This lesson concerns one site on a Glyoxalase/bleomycin resistance protein/dioxygenase from Nitrosopumilus, a member of a family in which many enzymes use a metal ion. The site poses a mixed chemical problem. Strands present a greasy, partly aromatic surface, while the loops beside it carry acids and lysines. A binder must cover the first without burying unpaired charge against the second. Our binder is a small protein whose strands and long helix share the work.

Everything below, structures and outcomes alike, is computed: a model's judgement of the interface, not a laboratory assay, decides each label. Whether any of these designs really binds is unknown.

Target sequence: MMIDEIEGMTVMVSDQQKALDFYTEKLGFESKLDTDVAGFRWIVVGPPNSKTVLSLADPVNVEKWSEKKSTKLDLKIGTPTGIWFFTKNIDETYHELQSKGVEITKPEKQVWGGIMCTVYDQDKNSFGLVGDSEQH

Starting binder sequence: GVVSRQSTELRNADGEVVAEITVEVDERNRGRVIFRDMDEPPEDADVVVFDEPDDARSFARQLQAFFAKYIGLQ

In silico complex, binder last:
């Protein structure tokens, strides 16, 4: 197999501690790494059983190394990430996240057949949340 | 004792080595990642220790990818 897995993705955040608190306390992710390397605080989170992780990065830290290269990257915060999460019971997850004060849209059936919410983190970065629904 | 050492150099657009990422595995099968900024003394290198060598390798890949994608070092 040439490609074995998606290792991870980066989400740009304005305050790494506030982001860590949101992702662990509100979304139920685990902190998988929190260390200082290369002048950055590296925070890596993910669902307890997921191998794929999210890195919560502060764009200000990137500028130190951009000056060494003499280029600047325009790193945006508060935009759609293109990432979506999966949950086995989207109605239960929706109600739990809403009760925790997470900004989240109601579960709606999509034209492609799935049921989806949009979830916003502390910086208004947005994610899809896709899942199954138990209809009663 | 170190029983395995693998290093990757990070280069700027001019081809100069500006940093180095090293993964070491010791005799007890523990891993560590060493990040060296070439503008700083080698004794100031950052070290992160992992219980599993595969976690050290994964973190080293994440560092390389981040620097390549967001900073432009290769």
């Amino acid at each position: 197999m040439m490609i074995d897995e998606i290792e991870g993705m980066t989400v740009m955040v304005s305050d790494q501690q506030k982001a860590l608190d949101f992702y662990t306390e509100k979304l139920g992710f685990e902190s998988k790494l929190d260390t200082d390397v290369a002048g950055f605080r590296w925070i890596v989170v993910g669902p307890p059983n997921s191998k794929t992780v999210l890195s919560l990065a502060d764009p200000v830290n990137v500028e130190k190394w951009s000056e060494k290269k003499s280029t600047k990257l325009d790193l945006k915060i508060g935009t759609p990430t293109g990432i979506w999460f999966f949950t086995k019971n989207i109605d239960e997850t929706y109600h739990e996240l809403q009760s925790k004060g997470v900004e989240i849209t109601k579960p709606e059936k999509q034209v492609w057949g799935g049921i989806m919410c949009t979830v916003y983190d502390q910086d208004k970065n947005s994610f899809g949340l896709v899942g199954d629904s138990e209809q009663h | 004792g170190v029983v395995s050492r693998q290093s990757t150099e990070l280069r700027n657009a001019d081809g100069e080595v500006v940093a180095e990422i090293t993964v070491e595995v010791d005799e007890r099968n523990r891993g560590r990642v060493i990040f060296r900024d070439m503008d700083e003394p080698p004794e100031d290198a950052d070290v992160v220790v992992f219980d599993e060598p595969d976690d050290a390798r994964s973190f080293a890949r994440q560092l390389q990818a981040f620097f390549a994608k967001y900073i432009g070092l290769q």

On the target, V37, F40, W42 and V62 form much of the nonpolar surface, with W65 beside them on a loop. E7 is an isolated acid, and K64, K68 and K69 supply positive charge. In the starting model, the binder's helix lays F59, L63, F66, F67, Y70 and I71 over the nonpolar area, and its strands add F35 and D37. Each variant below is compared with the parent sequence, the best design so far. Try to guess each outcome before reading on.

## F66L with L73A

This variant carries two substitutions, F66L on the helix and L73A in the loop after it. Together they are expected to weaken binding greatly, so the parent sequence stays as it is. In the parent, F66 packs against target F40, W42 and V62, and L66 still reaches all three. Binder residue 73 loses its contact with target W65. Leucine offers no aromatic ring to this surface, which may be part of the cost, but the pair cannot be separated here.

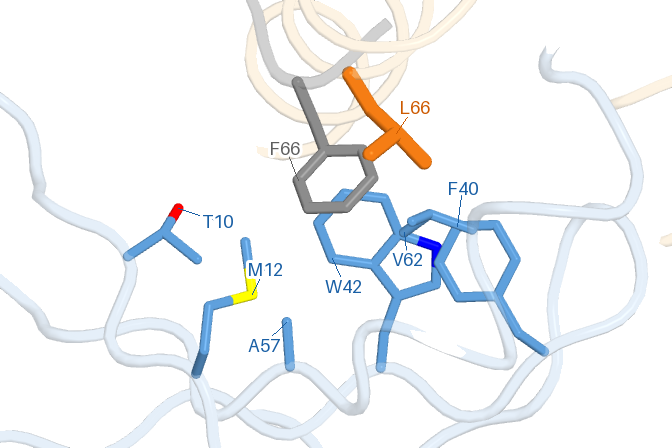
Close-up of F66L, with the old side chain in gray, the new one in orange, and target residues T10, M12, F40, W42, A57 and V62 in blue. Each close-up shows one of several predicted models, with close polar atoms joined by dashes; the description keeps to bonds found in a majority of the models.

## F35I

Here a strand residue changes. It seems that F35I, when placed in the parent sequence, is unfavorable to predicted binding, and it is not carried forward. F35 packs on target V37, A38 and W65; I35 keeps only V37. Isoleucine is nonpolar too, but it is smaller and has no ring, so it probably covers less of the surface around W65.

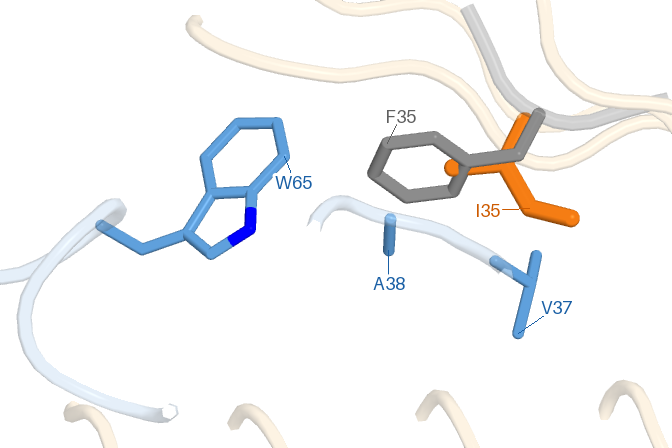
Close-up of F35I with target residues V37, A38 and W65.

## I71L

This substitution sits near the end of the helix. When you put I71L into the binder, predicted affinity for the target holds at about the same level, and the parent sequence is kept. L71 still packs on target F40, V62 and W65, and adds S66 and L73 of the target. Nearby, the binder's acids trade lysine partners. The two side chains are equally greasy and similar in size, which plausibly explains why so little changes.

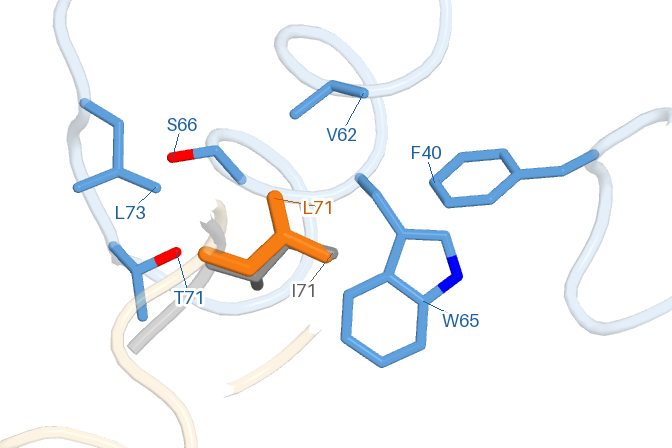
Close-up of I71L with target residues F40, V62, W65, S66, T71 and L73.

## V48Y with F59M

One substitution is on a strand, V48Y, and the other is on the helix, F59M. The pair appears to impair predicted binding to the target, and the parent sequence stands. Y48 gains contacts: beyond target T35 it touches D36 and V37, and its side chain hydrogen-bonds to the backbone of D36. M59 keeps target L33 and V37 but loses W42. Losing an aromatic partner for W42 may outweigh the gains at position 48, though neither substitution is tested alone.

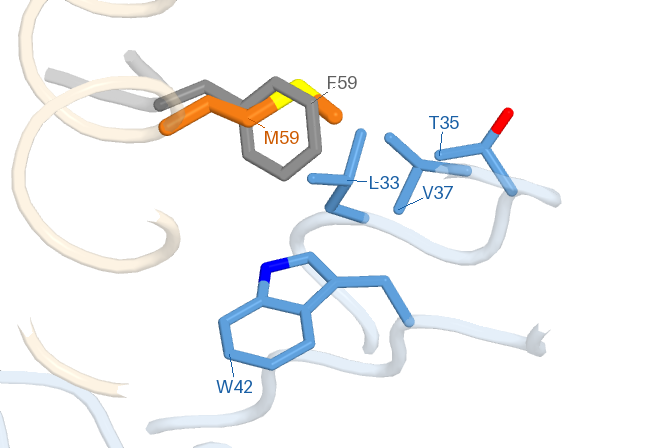
Close-up of F59M with target residues L33, T35, V37 and W42.

## L73F

We return to the loop after the helix, now with a larger side chain. L73F may render the binder, relative to the parent sequence, about equally potent at binding the target, by prediction. It is not adopted. L73 packs on target W65, and F73 does the same while also touching K69. The extra ring brings no visible benefit, perhaps because this loop position lies at the rim of the nonpolar surface.

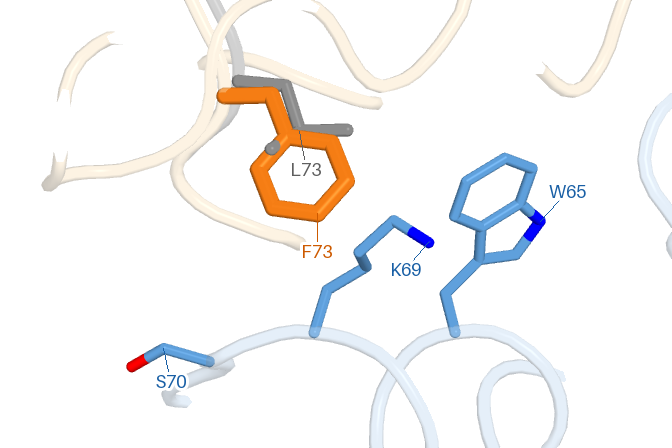
Close-up of L73F with target residues W65, K69 and S70.

## L63F with L73A

This variant joins L63F, in the middle of the helix, to L73A in the loop. Modelled in complex with the target, it is seemingly a weaker binder, and the parent sequence remains. F63 holds on to target V37 and W42 and adds A38, while A73 has no steady contact with the target. Nearby, F67 loses A38 and I71 loses V62. The bulkier ring may crowd its neighbors, but the loss at position 73 is mixed into the same result.

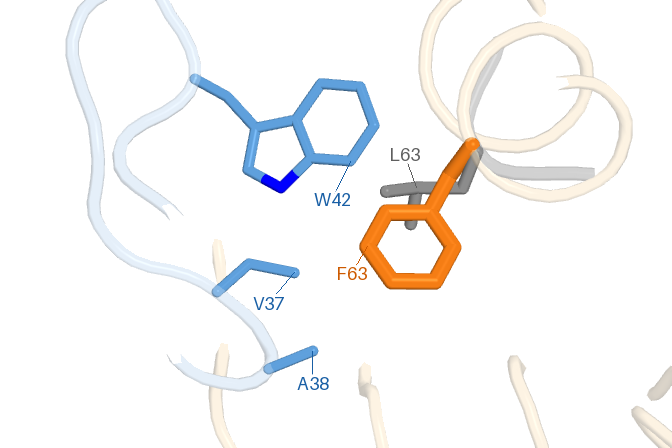
Close-up of L63F with target residues V37, A38 and W42.

## D37Y with F67R

D37Y replaces an acid on a strand, and F67R replaces an aromatic residue on the helix. The pair is expected to weaken binding, so neither is kept. D37 packs on target W65 and forms a salt bridge with K68; Y37 instead contacts A38, including a hydrogen bond to its backbone. R67 keeps W65, loses A38, and pairs with target E67. The whole pose shifts as well. One likely cost is giving up an acid that faces lysines, but the two effects cannot be split.

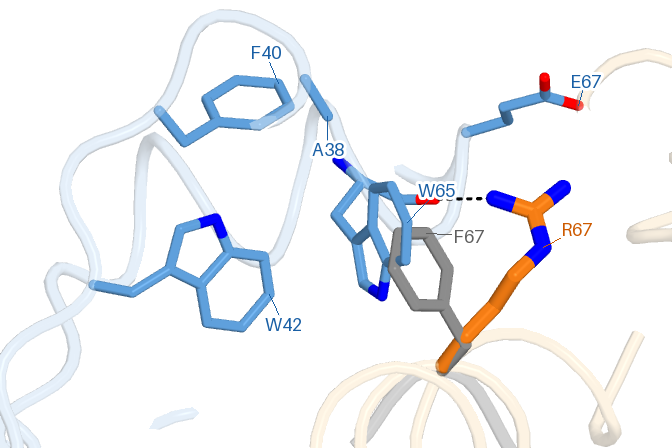
Close-up of F67R with target residues A38, F40, W42, W65 and E67.

## R61S

This substitution removes a charge from the helix. It seems that R61S, when placed in the parent sequence, is unfavorable to predicted binding, and R61 stays. In the parent, R61 forms a salt bridge with target E7. S61 makes no steady contact with the target. Serine is short and uncharged, so E7 probably loses its charged partner with nothing to replace it.

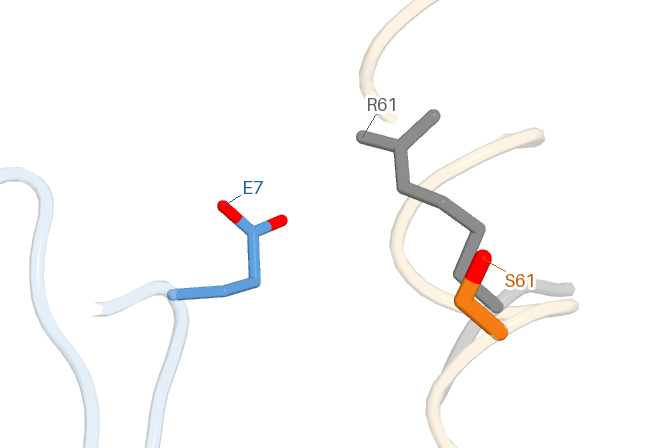
Close-up of R61S with target residue E7.

## Q62M with L73V

Q62M puts a nonpolar side chain on the helix, and L73V trims the loop residue. When you put both into the binder, predicted affinity for the target rises, and the two together become part of the new parent sequence. Q62 only grazes target V44 and V53, whereas M62 packs on W42 and V44. V73 makes less of W65 than L73 does. D37 and D39 also lose their salt bridges with K68, so not every change is a gain. A greasy side chain probably suits W42 and V44 better than a polar one, but the improvement belongs to the pair.

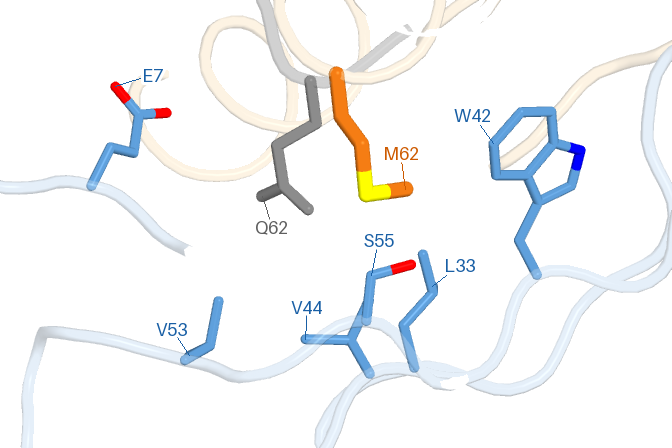
Close-up of Q62M with target residues E7, L33, W42, V44, V53 and S55.

## F66V

From the new parent sequence, we revisit the helix residue F66. F66V appears to impair predicted binding to the target, and it is set aside. F66 now packs on target F40 and W42, but V66 reaches only W42. Valine is much smaller and lacks a ring, which likely leaves F40 poorly covered. As this substitution is tested alone, the drop can be assigned to it.

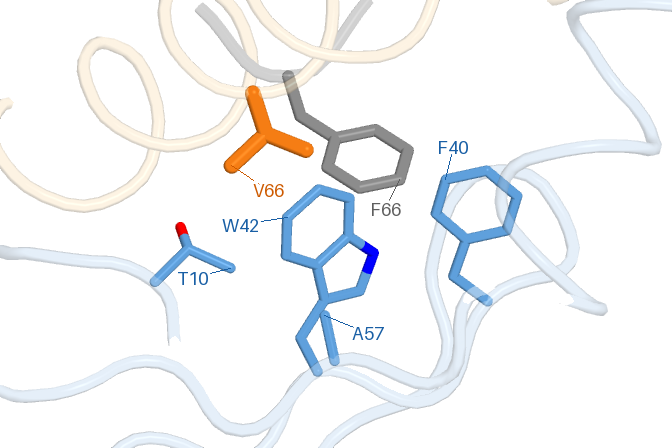
Close-up of F66V with target residues T10, F40, W42 and A57.

## Y70L

Y70 sits near the end of the helix. Y70L may render the binder, relative to the parent sequence, less potent at binding the target, by prediction, so Y70 remains. The tyrosine packs on target M12, L73 and L75. L70 lets go of all three and touches V62 instead. D37 also loses its salt bridge with K64. The shorter leucine probably cannot span to the M12 and L75 side of the site.

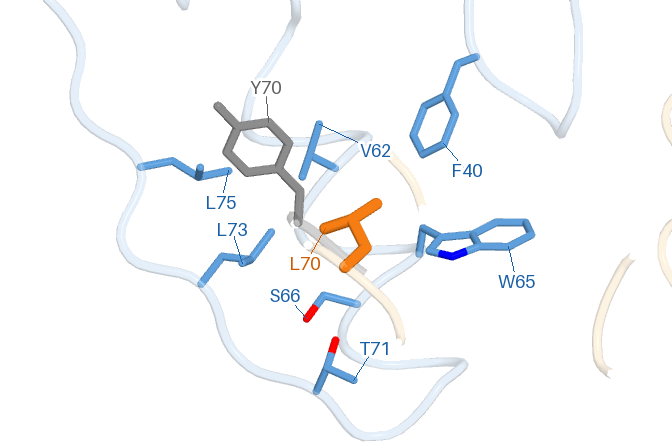
Close-up of Y70L with target residues F40, V62, W65, S66, T71, L73 and L75.

## N12D with V18Y

N12D adds an acid in a loop, and V18Y adds a ring on a strand. The variant, modelled in complex with the target, is seemingly a weaker binder, and the parent sequence is unchanged. N12 packs on target E67; D12 packs on K68 instead. Y18 keeps V18's contact with W65 and adds K68. D39 regains a salt bridge with K68, while A19 loses W65. The contacts do not clearly explain the drop, since much of what changes looks like gain.

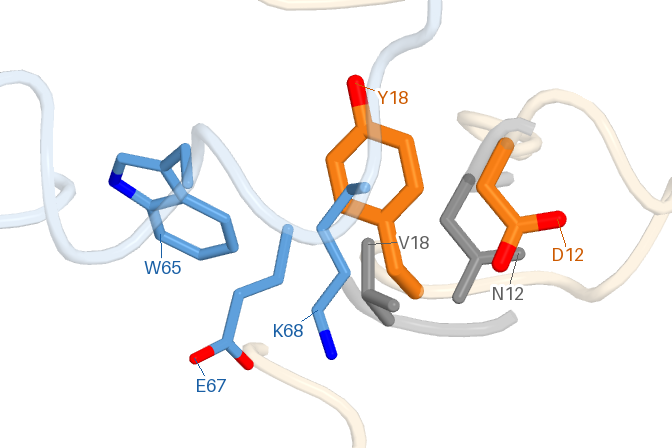
Close-up of V18Y and N12D with target residues W65, E67 and K68.

## F35I with V73D

F35I returns, this time with V73D in the loop. The pair is expected to weaken binding by a large margin, and neither is carried forward. F35 packs on target V37, A38 and W65, while I35 barely meets V37. D73 has no steady target contact. The pose shifts, and M62 trades W42 for V53. The smaller, ringless side chain at position 35 again probably covers the surface poorly, but how much the new acid adds is unknown.

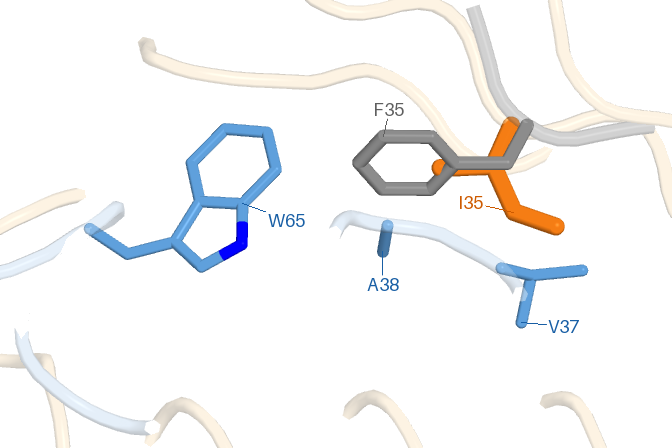
Close-up of F35I with target residues V37, A38 and W65.

## L63M

L63 sits mid-helix, over target V37 and W42. It seems that L63M, when placed in the parent sequence, is favorable to predicted binding, and it joins the new parent. M63 packs on the same two residues as before. Elsewhere, F67 gains F40 and N12 loses E67. The listed contacts hardly account for the improvement. Methionine's unbranched, flexible chain may simply fit this surface more easily.

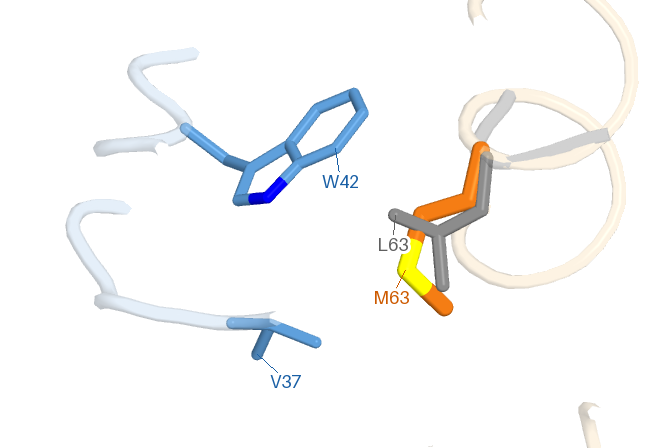
Close-up of L63M with target residues V37 and W42.

## V18T with F35M

Both substitutions are on strands: V18T makes one residue more polar, and F35M replaces a ring with a flexible chain. When you put them into the binder, predicted affinity for the target falls, and the parent sequence holds. T18 only brushes W65, where V18 packs on it. M35 keeps target V37, A38 and W65. D37 loses its salt bridge with K64. Less nonpolar contact from position 18 may contribute, but so may the missing ring at position 35.

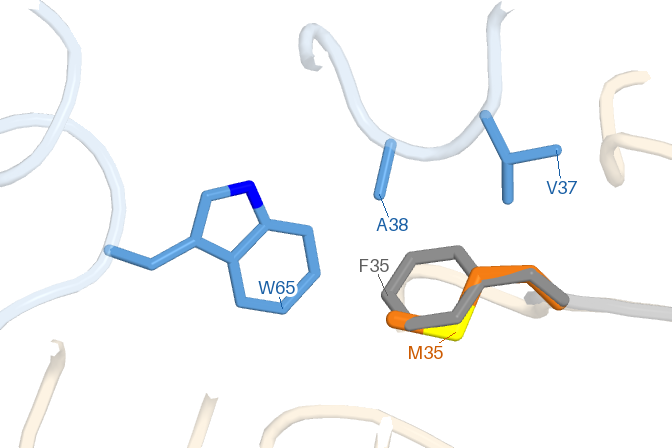
Close-up of F35M with target residues V37, A38 and W65.

## Y70R with G72A

Y70R puts a positive charge near the end of the helix, and G72A adds a methyl group in the loop. The pair appears to impair predicted binding to the target severely, so it is dropped. Y70 packs on target M12 and L75; R70 loses both and packs on V62. G72 only grazes E67, and A72 has no steady contact. A charged side chain is probably a poor substitute for a ring beside M12 and L75, though G72A may share the blame.

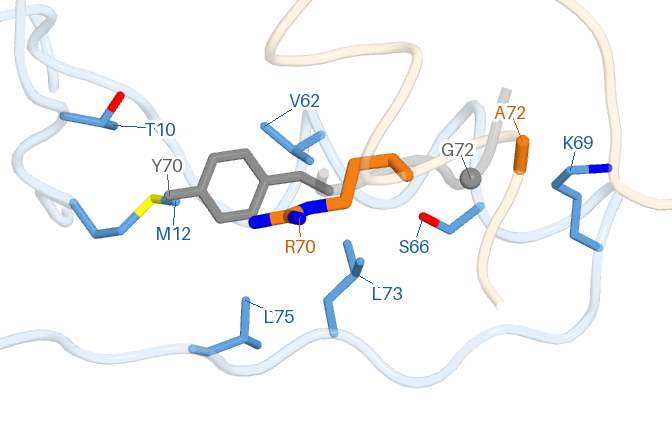
Close-up of Y70R and G72A with target residues T10, M12, V62, S66, K69, L73 and L75.

## R61K

This substitution keeps the positive charge but changes the side chain that carries it. R61K may render the binder, relative to the parent sequence, less potent at binding the target, by prediction, and R61 is retained. R61 forms a salt bridge with target E7, whereas K61 makes no steady contact. Charge alone therefore seems insufficient; the side chain must also engage E7.

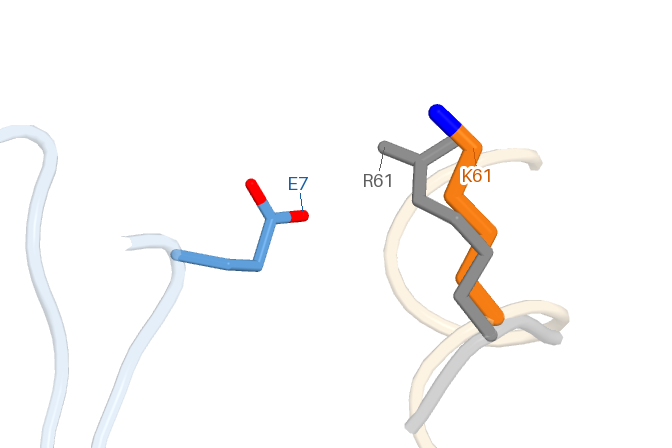
Close-up of R61K with target residue E7.

## F67E

F67E swaps a helix aromatic for an acid. The variant, modelled in complex with the target, is seemingly a far weaker binder, and the parent sequence stays. F67 packs on target A38, F40, W42 and W65. The new glutamate leaves all four and turns to K69, with which it forms a salt bridge. The pose shifts, V18 and A19 lose W65, and D37 loses K64. One new charge pair probably cannot repay the loss of so much nonpolar contact.

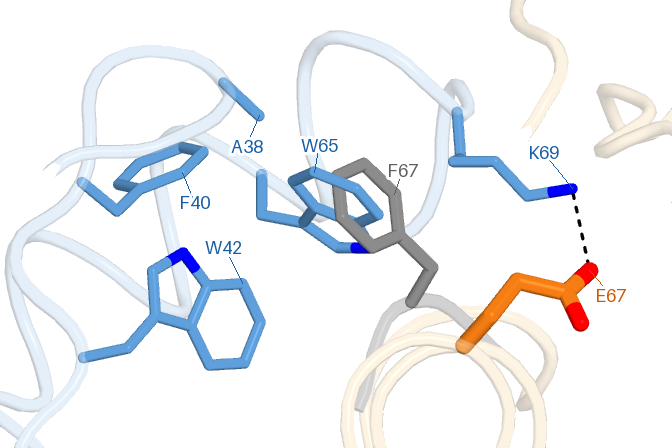
Close-up of F67E with target residues A38, F40, W42, W65 and K69.

## The design that remains

The overall best is the parent sequence that now carries Q62M, L73V and L63M. It is predicted to be far better than the starting design, and its modelled interface is confident.

Final binder sequence: GVVSRQSTELRNADGEVVAEITVEVDERNRGRVIFRDMDEPPEDADVVVFDEPDDARSFARMMQAFFAKYIGVQ

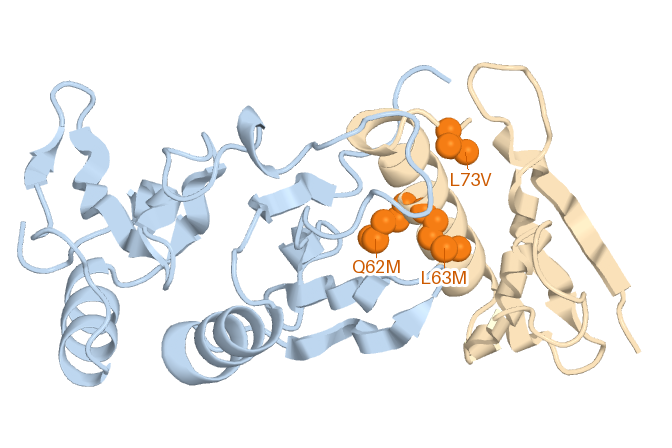
The whole final complex, with the target in pale blue, the binder in pale orange, and the side chains that differ from the start as orange spheres.

## What this site asks for

The predictions favor a helix that presents a continuous nonpolar face. At binder position 66, keep phenylalanine over target F40 and W42: valine alone is predicted to be worse, and leucine falls in the same direction within a pair. At 67, keep the aromatic ring and avoid charge. Glutamate alone is predicted to cost a great deal, and arginine appears in a weaker pair. At 70, tyrosine suits M12 and L75; leucine is worse, and arginine appears in a much weaker pair.

Position 63 favors methionine over leucine against V37 and W42, while phenylalanine there is tested only alongside L73A. Methionine at 62 is promising over W42 and V44, though it arrives together with L73V. Position 71 accepts isoleucine or leucine about equally.

On the strands, position 35 favors phenylalanine against V37, A38 and W65. Isoleucine alone is worse; methionine is tested only with V18T.

Charge belongs at the edges, where it finds a partner. Arginine at 61 answers E7, and neither serine nor lysine replaces it. An acid at 37 suits the target's lysines, although its one replacement came together with F67R.

The loop at 73 tolerates leucine or phenylalanine, and valine sits in the best design. Alanine and aspartate appear only in weaker pairs, so treat them with caution rather than as settled failures. Above all, the predictions advise against trading broad nonpolar contact in the center for a single new charge pair.